# Fitting a nanobody to a halobacterial HTH domain

How does a binder grip a surface where charged and greasy side chains lie side by side? The target, an HTH (helix-turn-helix) domain protein from Halobacteria, offers a largely helical site that mixes glutamates with isoleucines. Carboxylates need polar partners, while their neighbours need cover from water.

Target sequence: MSELTRETEREILEILIAESPLGVMEIAKTAERHPITVDQTCARLHEKGYIHSRGRGRYEVTENGVRQI

Starting nanobody: QVQLVESGGGLVQAGDSLRLSCAASGRTSGRILSGWFRQALGKEREFVAVITSLIGLTYYTDSVKGRFTISRDNAKNTVYLQMNSLKPEDTAVYYCARLGPRGRLRSVTPSTADYWGQGTQVTVSS

Here is the predicted structure of the unmutated complex.
Amino acid sequence: MSELTRETEREILEILIAESPLGVMEIAKTAERHPITVDQTCARLHEKGYIHSRGRGRYEVTENGVRQI
Amino acid sequence: QVQLVESGGGLVQAGDSLRLSCAASGRTSGRILSGWFRQALGKEREFVAVITSLIGLTYYTDSVKGRFTISRDNAKNTVYLQMNSLKPEDTAVYYCARLGPRGRLRSVTPSTADYWGQGTQVTVSS
């Protein structure tokens, strides 16, 4: 896993810890990352159980996600 | 554990600026939110400003917006509060804090802080 990929994961987790729930477009604006990159990263975090869907395309951080950072 | 030490307080006149520093020692992992609180004589401790450690998201209580700026220097493990256009109403003991894992940017209260500094007095005369 590349250094940029890990950095983006940490940024998204930090954002969601601070301001969940948020959708991909809100996260991308805050992180200053492309929405495609954010969407792909959120899918990976969801698969790992670090975030979960809150409905309406929004994500919320899980307890496991909080522990990662 | 984490030890937090505030500095930079003092006596100033209305309209002056001060910069507070909060140096942290010890392990701070898992605490992504650093904040400043203040307590005026006879009042409860209140939230002033908060910052996140990685990307630097900030949130301020309404009375300081546009006048105070929170910042951090991760290399020095230090958080700052730049206080411009000071008013007598800003007179208080200022505390830095590290918030626990339940702390959130928009719902910061003293009860969400895990670690506190000793405080530094800021007095603004008219």

Numbering is sequential along each chain and follows no antibody scheme. All structures and outcomes here are computed, and none has been confirmed by experiment. Each mutant is made from, and compared with, the baseline, the best binder so far.

## The loops around target Glu14 and Ala18

Together, arginine 102 to lysine and leucine 105 to glycine are predicted to weaken binding. In CDR3, Arg102 has no steady contact, but Leu105 rests on target Ala18 and Glu19 and forms a backbone hydrogen bond with Ala18. Glycine removes that packing and may loosen the loop, although the mutant has no reliable pose to inspect.

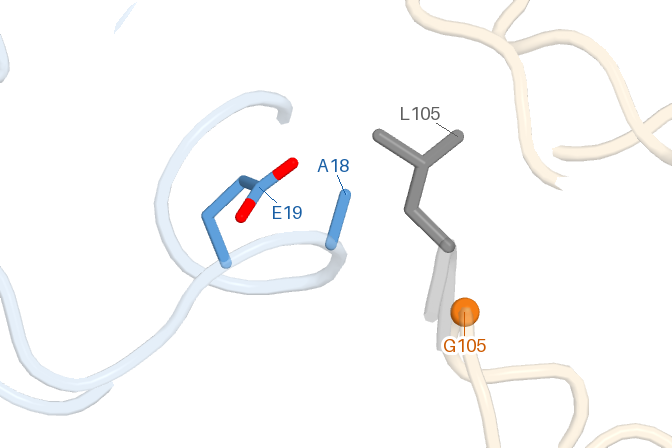
Leucine 105 to glycine beside target Ala18 and Glu19, with the old side chain gray, the new orange and the target blue. These views use one predicted model apiece and draw its polar contacts as dashes; some don't hold up in repeat predictions, and the text doesn't count them.

Should isoleucine 55 to tyrosine and arginine 106 to leucine be adopted, the target is expected to be held more weakly. Ile55, in CDR2, fits against target Glu11, Glu14 and Ile15, while Arg106, in CDR3, makes a salt bridge to target Glu19. The mutant's placement is uncertain, and either added bulk or lost charge could be responsible.

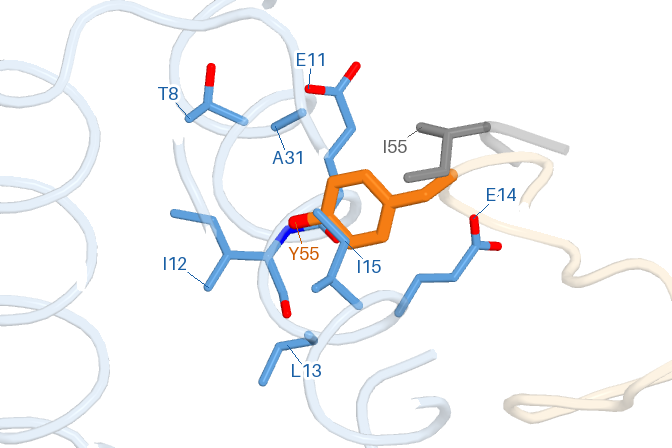
Isoleucine 55 to tyrosine, overlaid on the earlier pose, near target Glu11, Glu14 and Ile15.

Isoleucine 32 to leucine with arginine 104 to lysine is predicted to make a poorer binder. Ile32, in CDR1, covers target Glu14, Ile17 and Ile69; Arg104, in CDR3, hydrogen-bonds to the backbone of target Ile17. Both substitutions are conservative, and without a dependable pose the cause remains open.

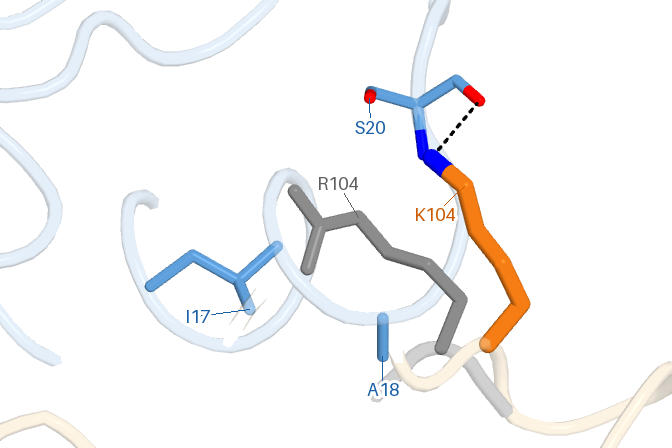
Arginine 104 to lysine near target Ile17, Ala18 and Ser20.

Threonine 52 to lysine compromises the computed affinity. The small hydroxyl-bearing Thr52, in CDR2, hydrogen-bonds to target Glu14. Lysine complements that charge but may be too long for the space; no convincing pose emerges.

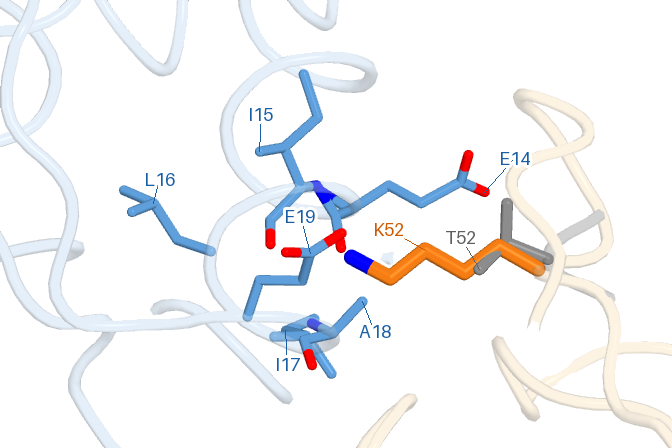
Threonine 52 to lysine, overlaid on the earlier pose, near target Glu14, Ile15 and Ala18.

The leucine 57 to threonine substitution reduces predicted affinity. Leu57, in CDR2, leans on target Thr30, which a shorter, more polar side chain probably covers less well. This mutant also lacks a trustworthy pose.

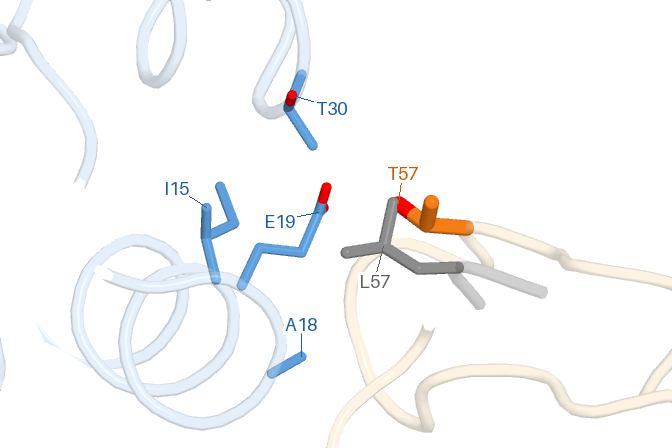
Leucine 57 to threonine near target Ile15, Ala18 and Thr30.

## CDR3 and the neighbouring loops

Put simply, glycine 103 to threonine makes the modelled binder stick more tightly. Either residue only grazes target Ile17, but its CDR3 neighbours change partners. Arg102 gains a salt bridge to target Glu63, and Arg104 moves its hydrogen bond from the backbone of target Ile17 to that of Ser20. Threonine may restrict the loop to a useful shape. This mutant becomes the baseline.

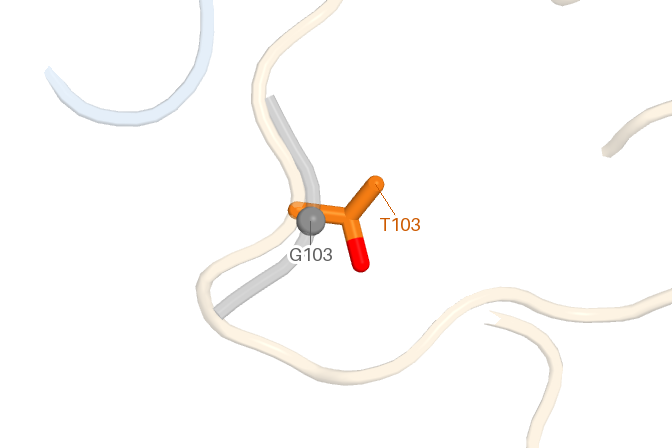
Glycine 103 to threonine, with no target residue close enough to draw.

With isoleucine 32 to valine, the target is expected to be held more weakly. Valine is one carbon shorter and may, in this setting, fall short of target Glu14, Ile17 and Ile69. The pose is too uncertain to confirm this.

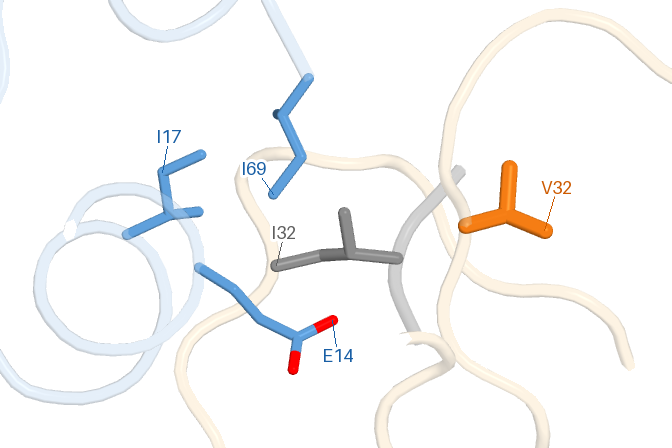
Isoleucine 32 to valine near target Glu14, Ile17 and Ile69.

Leucine 54 to isoleucine with arginine 104 to lysine is predicted to make a better binder. In CDR2, Leu54 lies against target Arg10 and Glu11; isoleucine keeps these contacts and adds Glu14 and Ile69. Lys104 preserves arginine's hydrogen bonding to target Ser20. Broader packing is a plausible cause, though neither substitution is tested alone. Both are carried forward.

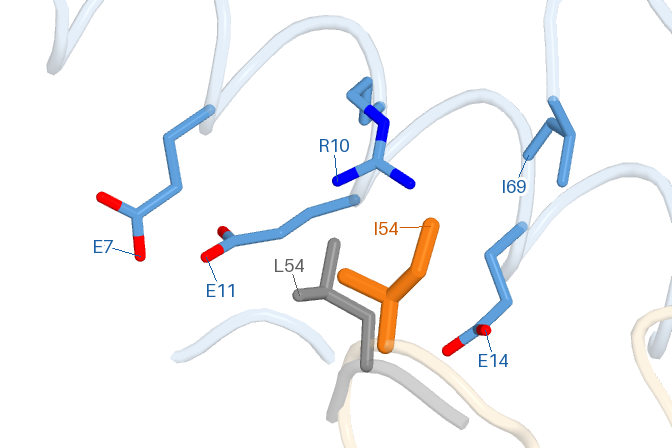
Leucine 54 to isoleucine among target Arg10, Glu11, Glu14 and Ile69.

Introduced together, glycine 56 to serine and arginine 106 to leucine lower the computed affinity. Position 56, in CDR2, only brushes target Glu14 with either residue. Leu106 cannot replace the salt bridge to target Glu19 and finds no lasting contact, which suggests that the lost charge matters.

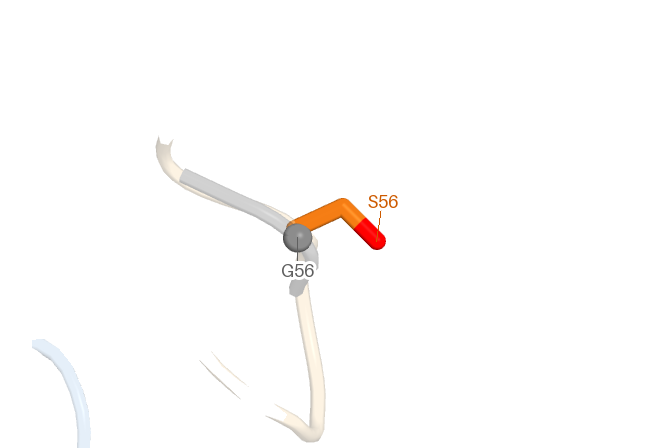
Glycine 56 to serine, with no target residue close enough to draw.

## Loop contacts from target Arg10 to Ile69

The serine 53 to tyrosine substitution enhances predicted affinity. This CDR2 position gives up its side-chain hydrogen bond to target Glu14 but keeps the backbone one. Arg27, in CDR1, now bonds to the backbone of target Ile69 while approaching the like-charged target Arg10, and Lys104 loses its bond to the backbone of target Ser20. These mixed changes do not readily explain the gain. Tyr53 joins the baseline.

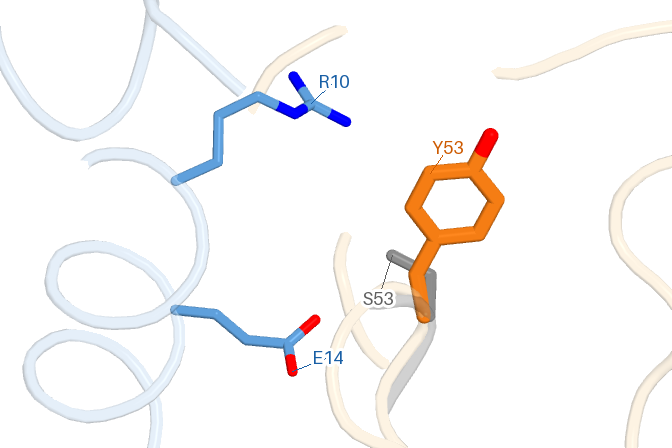
Serine 53 to tyrosine near target Arg10 and Glu14.

In this new setting, isoleucine 32 to valine makes the modelled binder stick less tightly. Val32 keeps none of isoleucine's steady contacts. Binder Arg27 and Arg102 lose their bonds to the backbones of target Ile69 and Val61, respectively. New packing by binder Arg31 and Leu57 apparently fails to compensate.

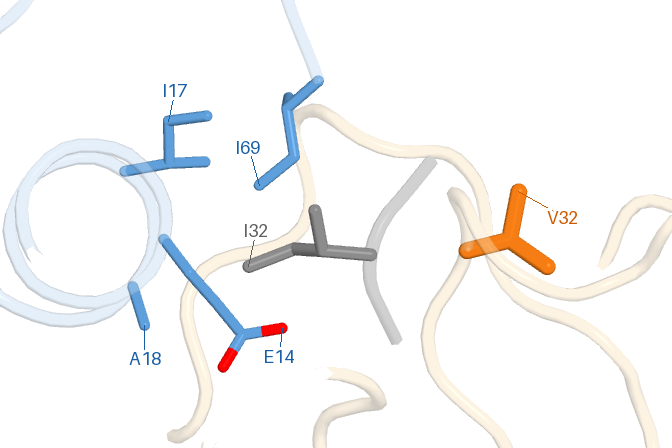
Isoleucine 32 to valine near target Glu14, Ile17, Ala18 and Ile69.

Should isoleucine 32 to valine be paired with threonine 103 to tryptophan, the predicted hold becomes far weaker. Val32 again disengages, and Trp103 merely skims target Ile17 and Ala18. The drop exceeds that for valine alone, implicating tryptophan, though the contacts show no clear reason.

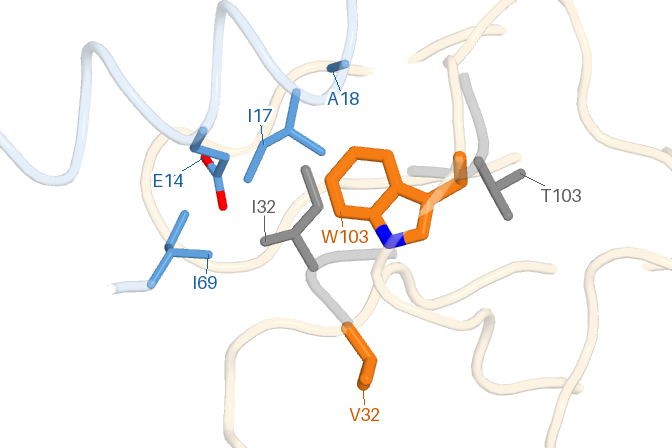
Isoleucine 32 to valine and threonine 103 to tryptophan near target Glu14, Ile17, Ala18 and Ile69.

Arginine 102 to valine with arginine 106 to histidine is predicted to leave a poorer binder. Arg102 engages target Val61, Glu63 and Val66, whereas valine only grazes Ile17 and Val66. The shorter, mostly neutral His106 loses target Glu19. The pose shifts, plausibly because both salt bridges are gone.

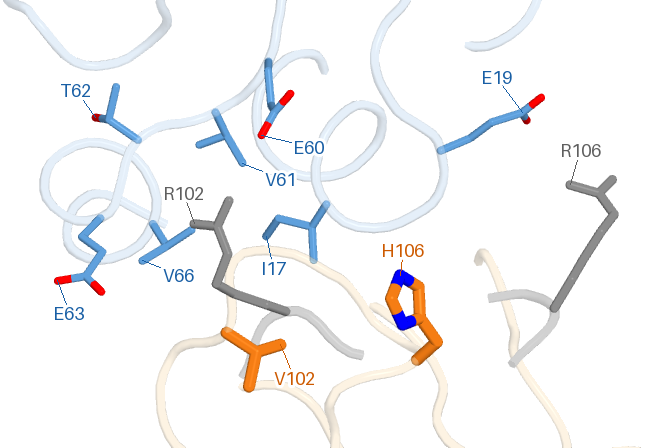
Arginine 102 to valine and arginine 106 to histidine near target Glu19, Val61, Glu63 and Val66.

Tyrosine 53 to leucine leaves the computed affinity about the same. The backbone bond to target Glu14 persists, so the ring seems dispensable. Binder Lys104 regains the backbone of target Ser20, while Arg27 leaves target Arg10 and Ile69. The baseline keeps tyrosine.

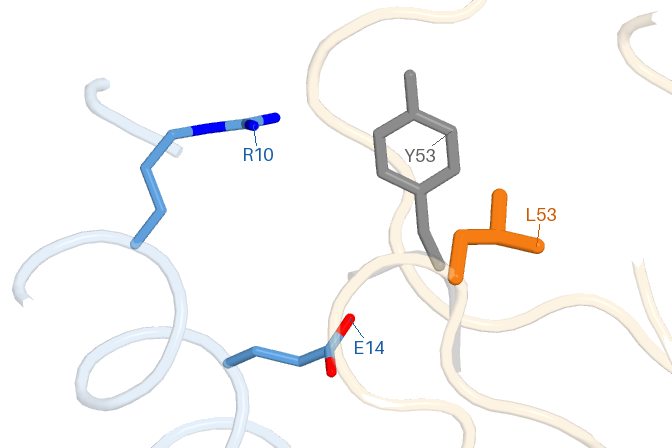
Tyrosine 53 to leucine near target Arg10 and Glu14.

Arginine 27 to threonine with serine 29 to isoleucine reduces predicted affinity. Neither new CDR1 residue makes steady contact. Any repulsion from target Arg10 goes, but so does the bond to target Ile69. Binder Ile32 also loses target Glu14, and Arg102 loses target Val61, so the cost may be spread across loops.

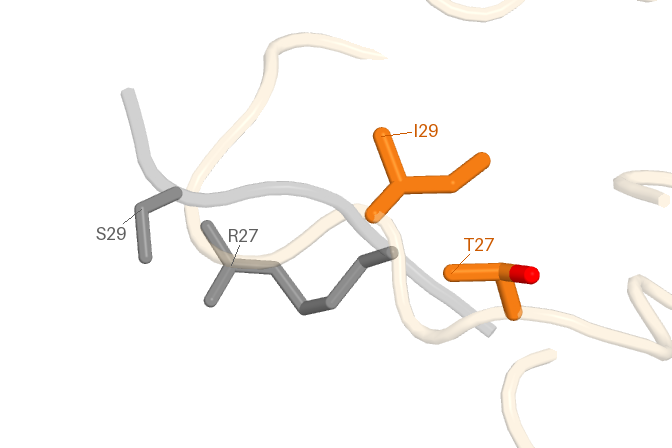
Serine 29 to isoleucine and arginine 27 to threonine, with the old binder overlaid on the new pose.

Put simply, isoleucine 32 to valine with tyrosine 53 to leucine makes the modelled binder stick more tightly. Val32 now reaches target Glu14 and Ile69, though not Ile17, and Leu53 keeps the backbone bond to Glu14. Binder Ile55 gains target Ala31, Lys104 trades the side chain of target Ser20 for its backbone, and Arg27 withdraws. Since neither substitution helps alone, leucine may let the loops settle so that valine fits. Both are kept.

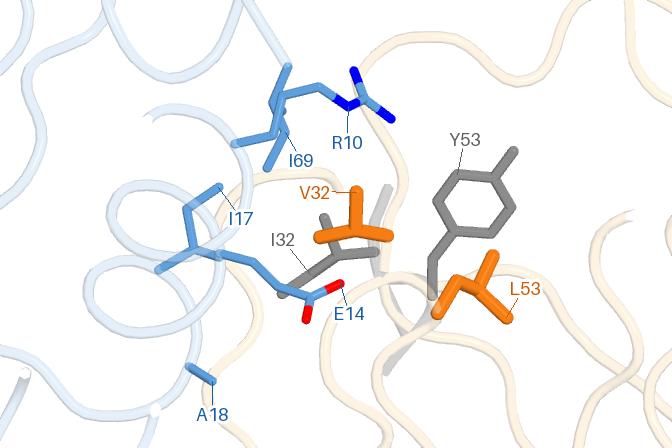
Isoleucine 32 to valine and tyrosine 53 to leucine near target Arg10, Glu14, Ile17 and Ile69.

## What the target asks of a binder

The best design carries Val32, Leu53, Ile54, Thr103 and Lys104. Its interface is confidently modelled, and it is predicted to bind far better than the starting nanobody.

Final sequence: QVQLVESGGGLVQAGDSLRLSCAASGRTSGRVLSGWFRQALGKEREFVAVITLIIGLTYYTDSVKGRFTISRDNAKNTVYLQMNSLKPEDTAVYYCARLGPRTKLRSVTPSTADYWGQGTQVTVSS

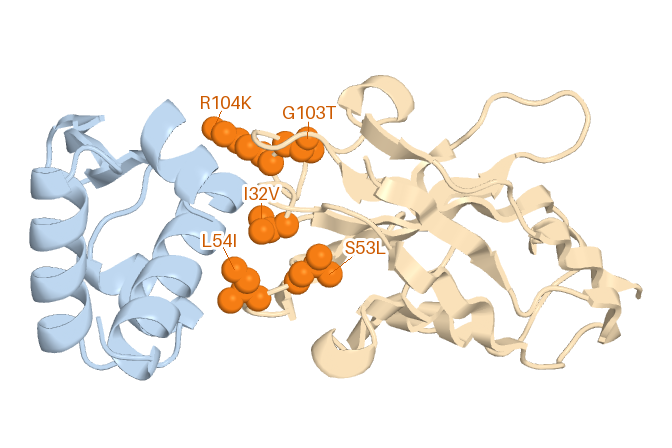
The final complex, with the target pale blue, the binder pale orange and side chains that differ from the start as orange spheres.

The predictions favor surrounding target Glu14 with hydrogen bonds from a small hydroxyl at binder position 52 and the backbone of positions 53 to 55. Aliphatic side chains at binder positions 32, 54, 55 and 57 cover the surrounding surface, including target Ile15, Thr30 and Ile69. In CDR3, they favor arginines at 102 and 106 for target Glu63 and Glu19, a hydrogen-bond donor at 104 for target Ser20, leucine at 105 over target Ala18, and threonine at 103.

They disfavor lysine at binder position 52, threonine at 57, tryptophan at 103, and mutants that give up the salt bridges, although those arginines are never replaced alone. Positions 32 and 53 are best chosen together: valine at 32 is favored with leucine at 53, but not with serine or tyrosine.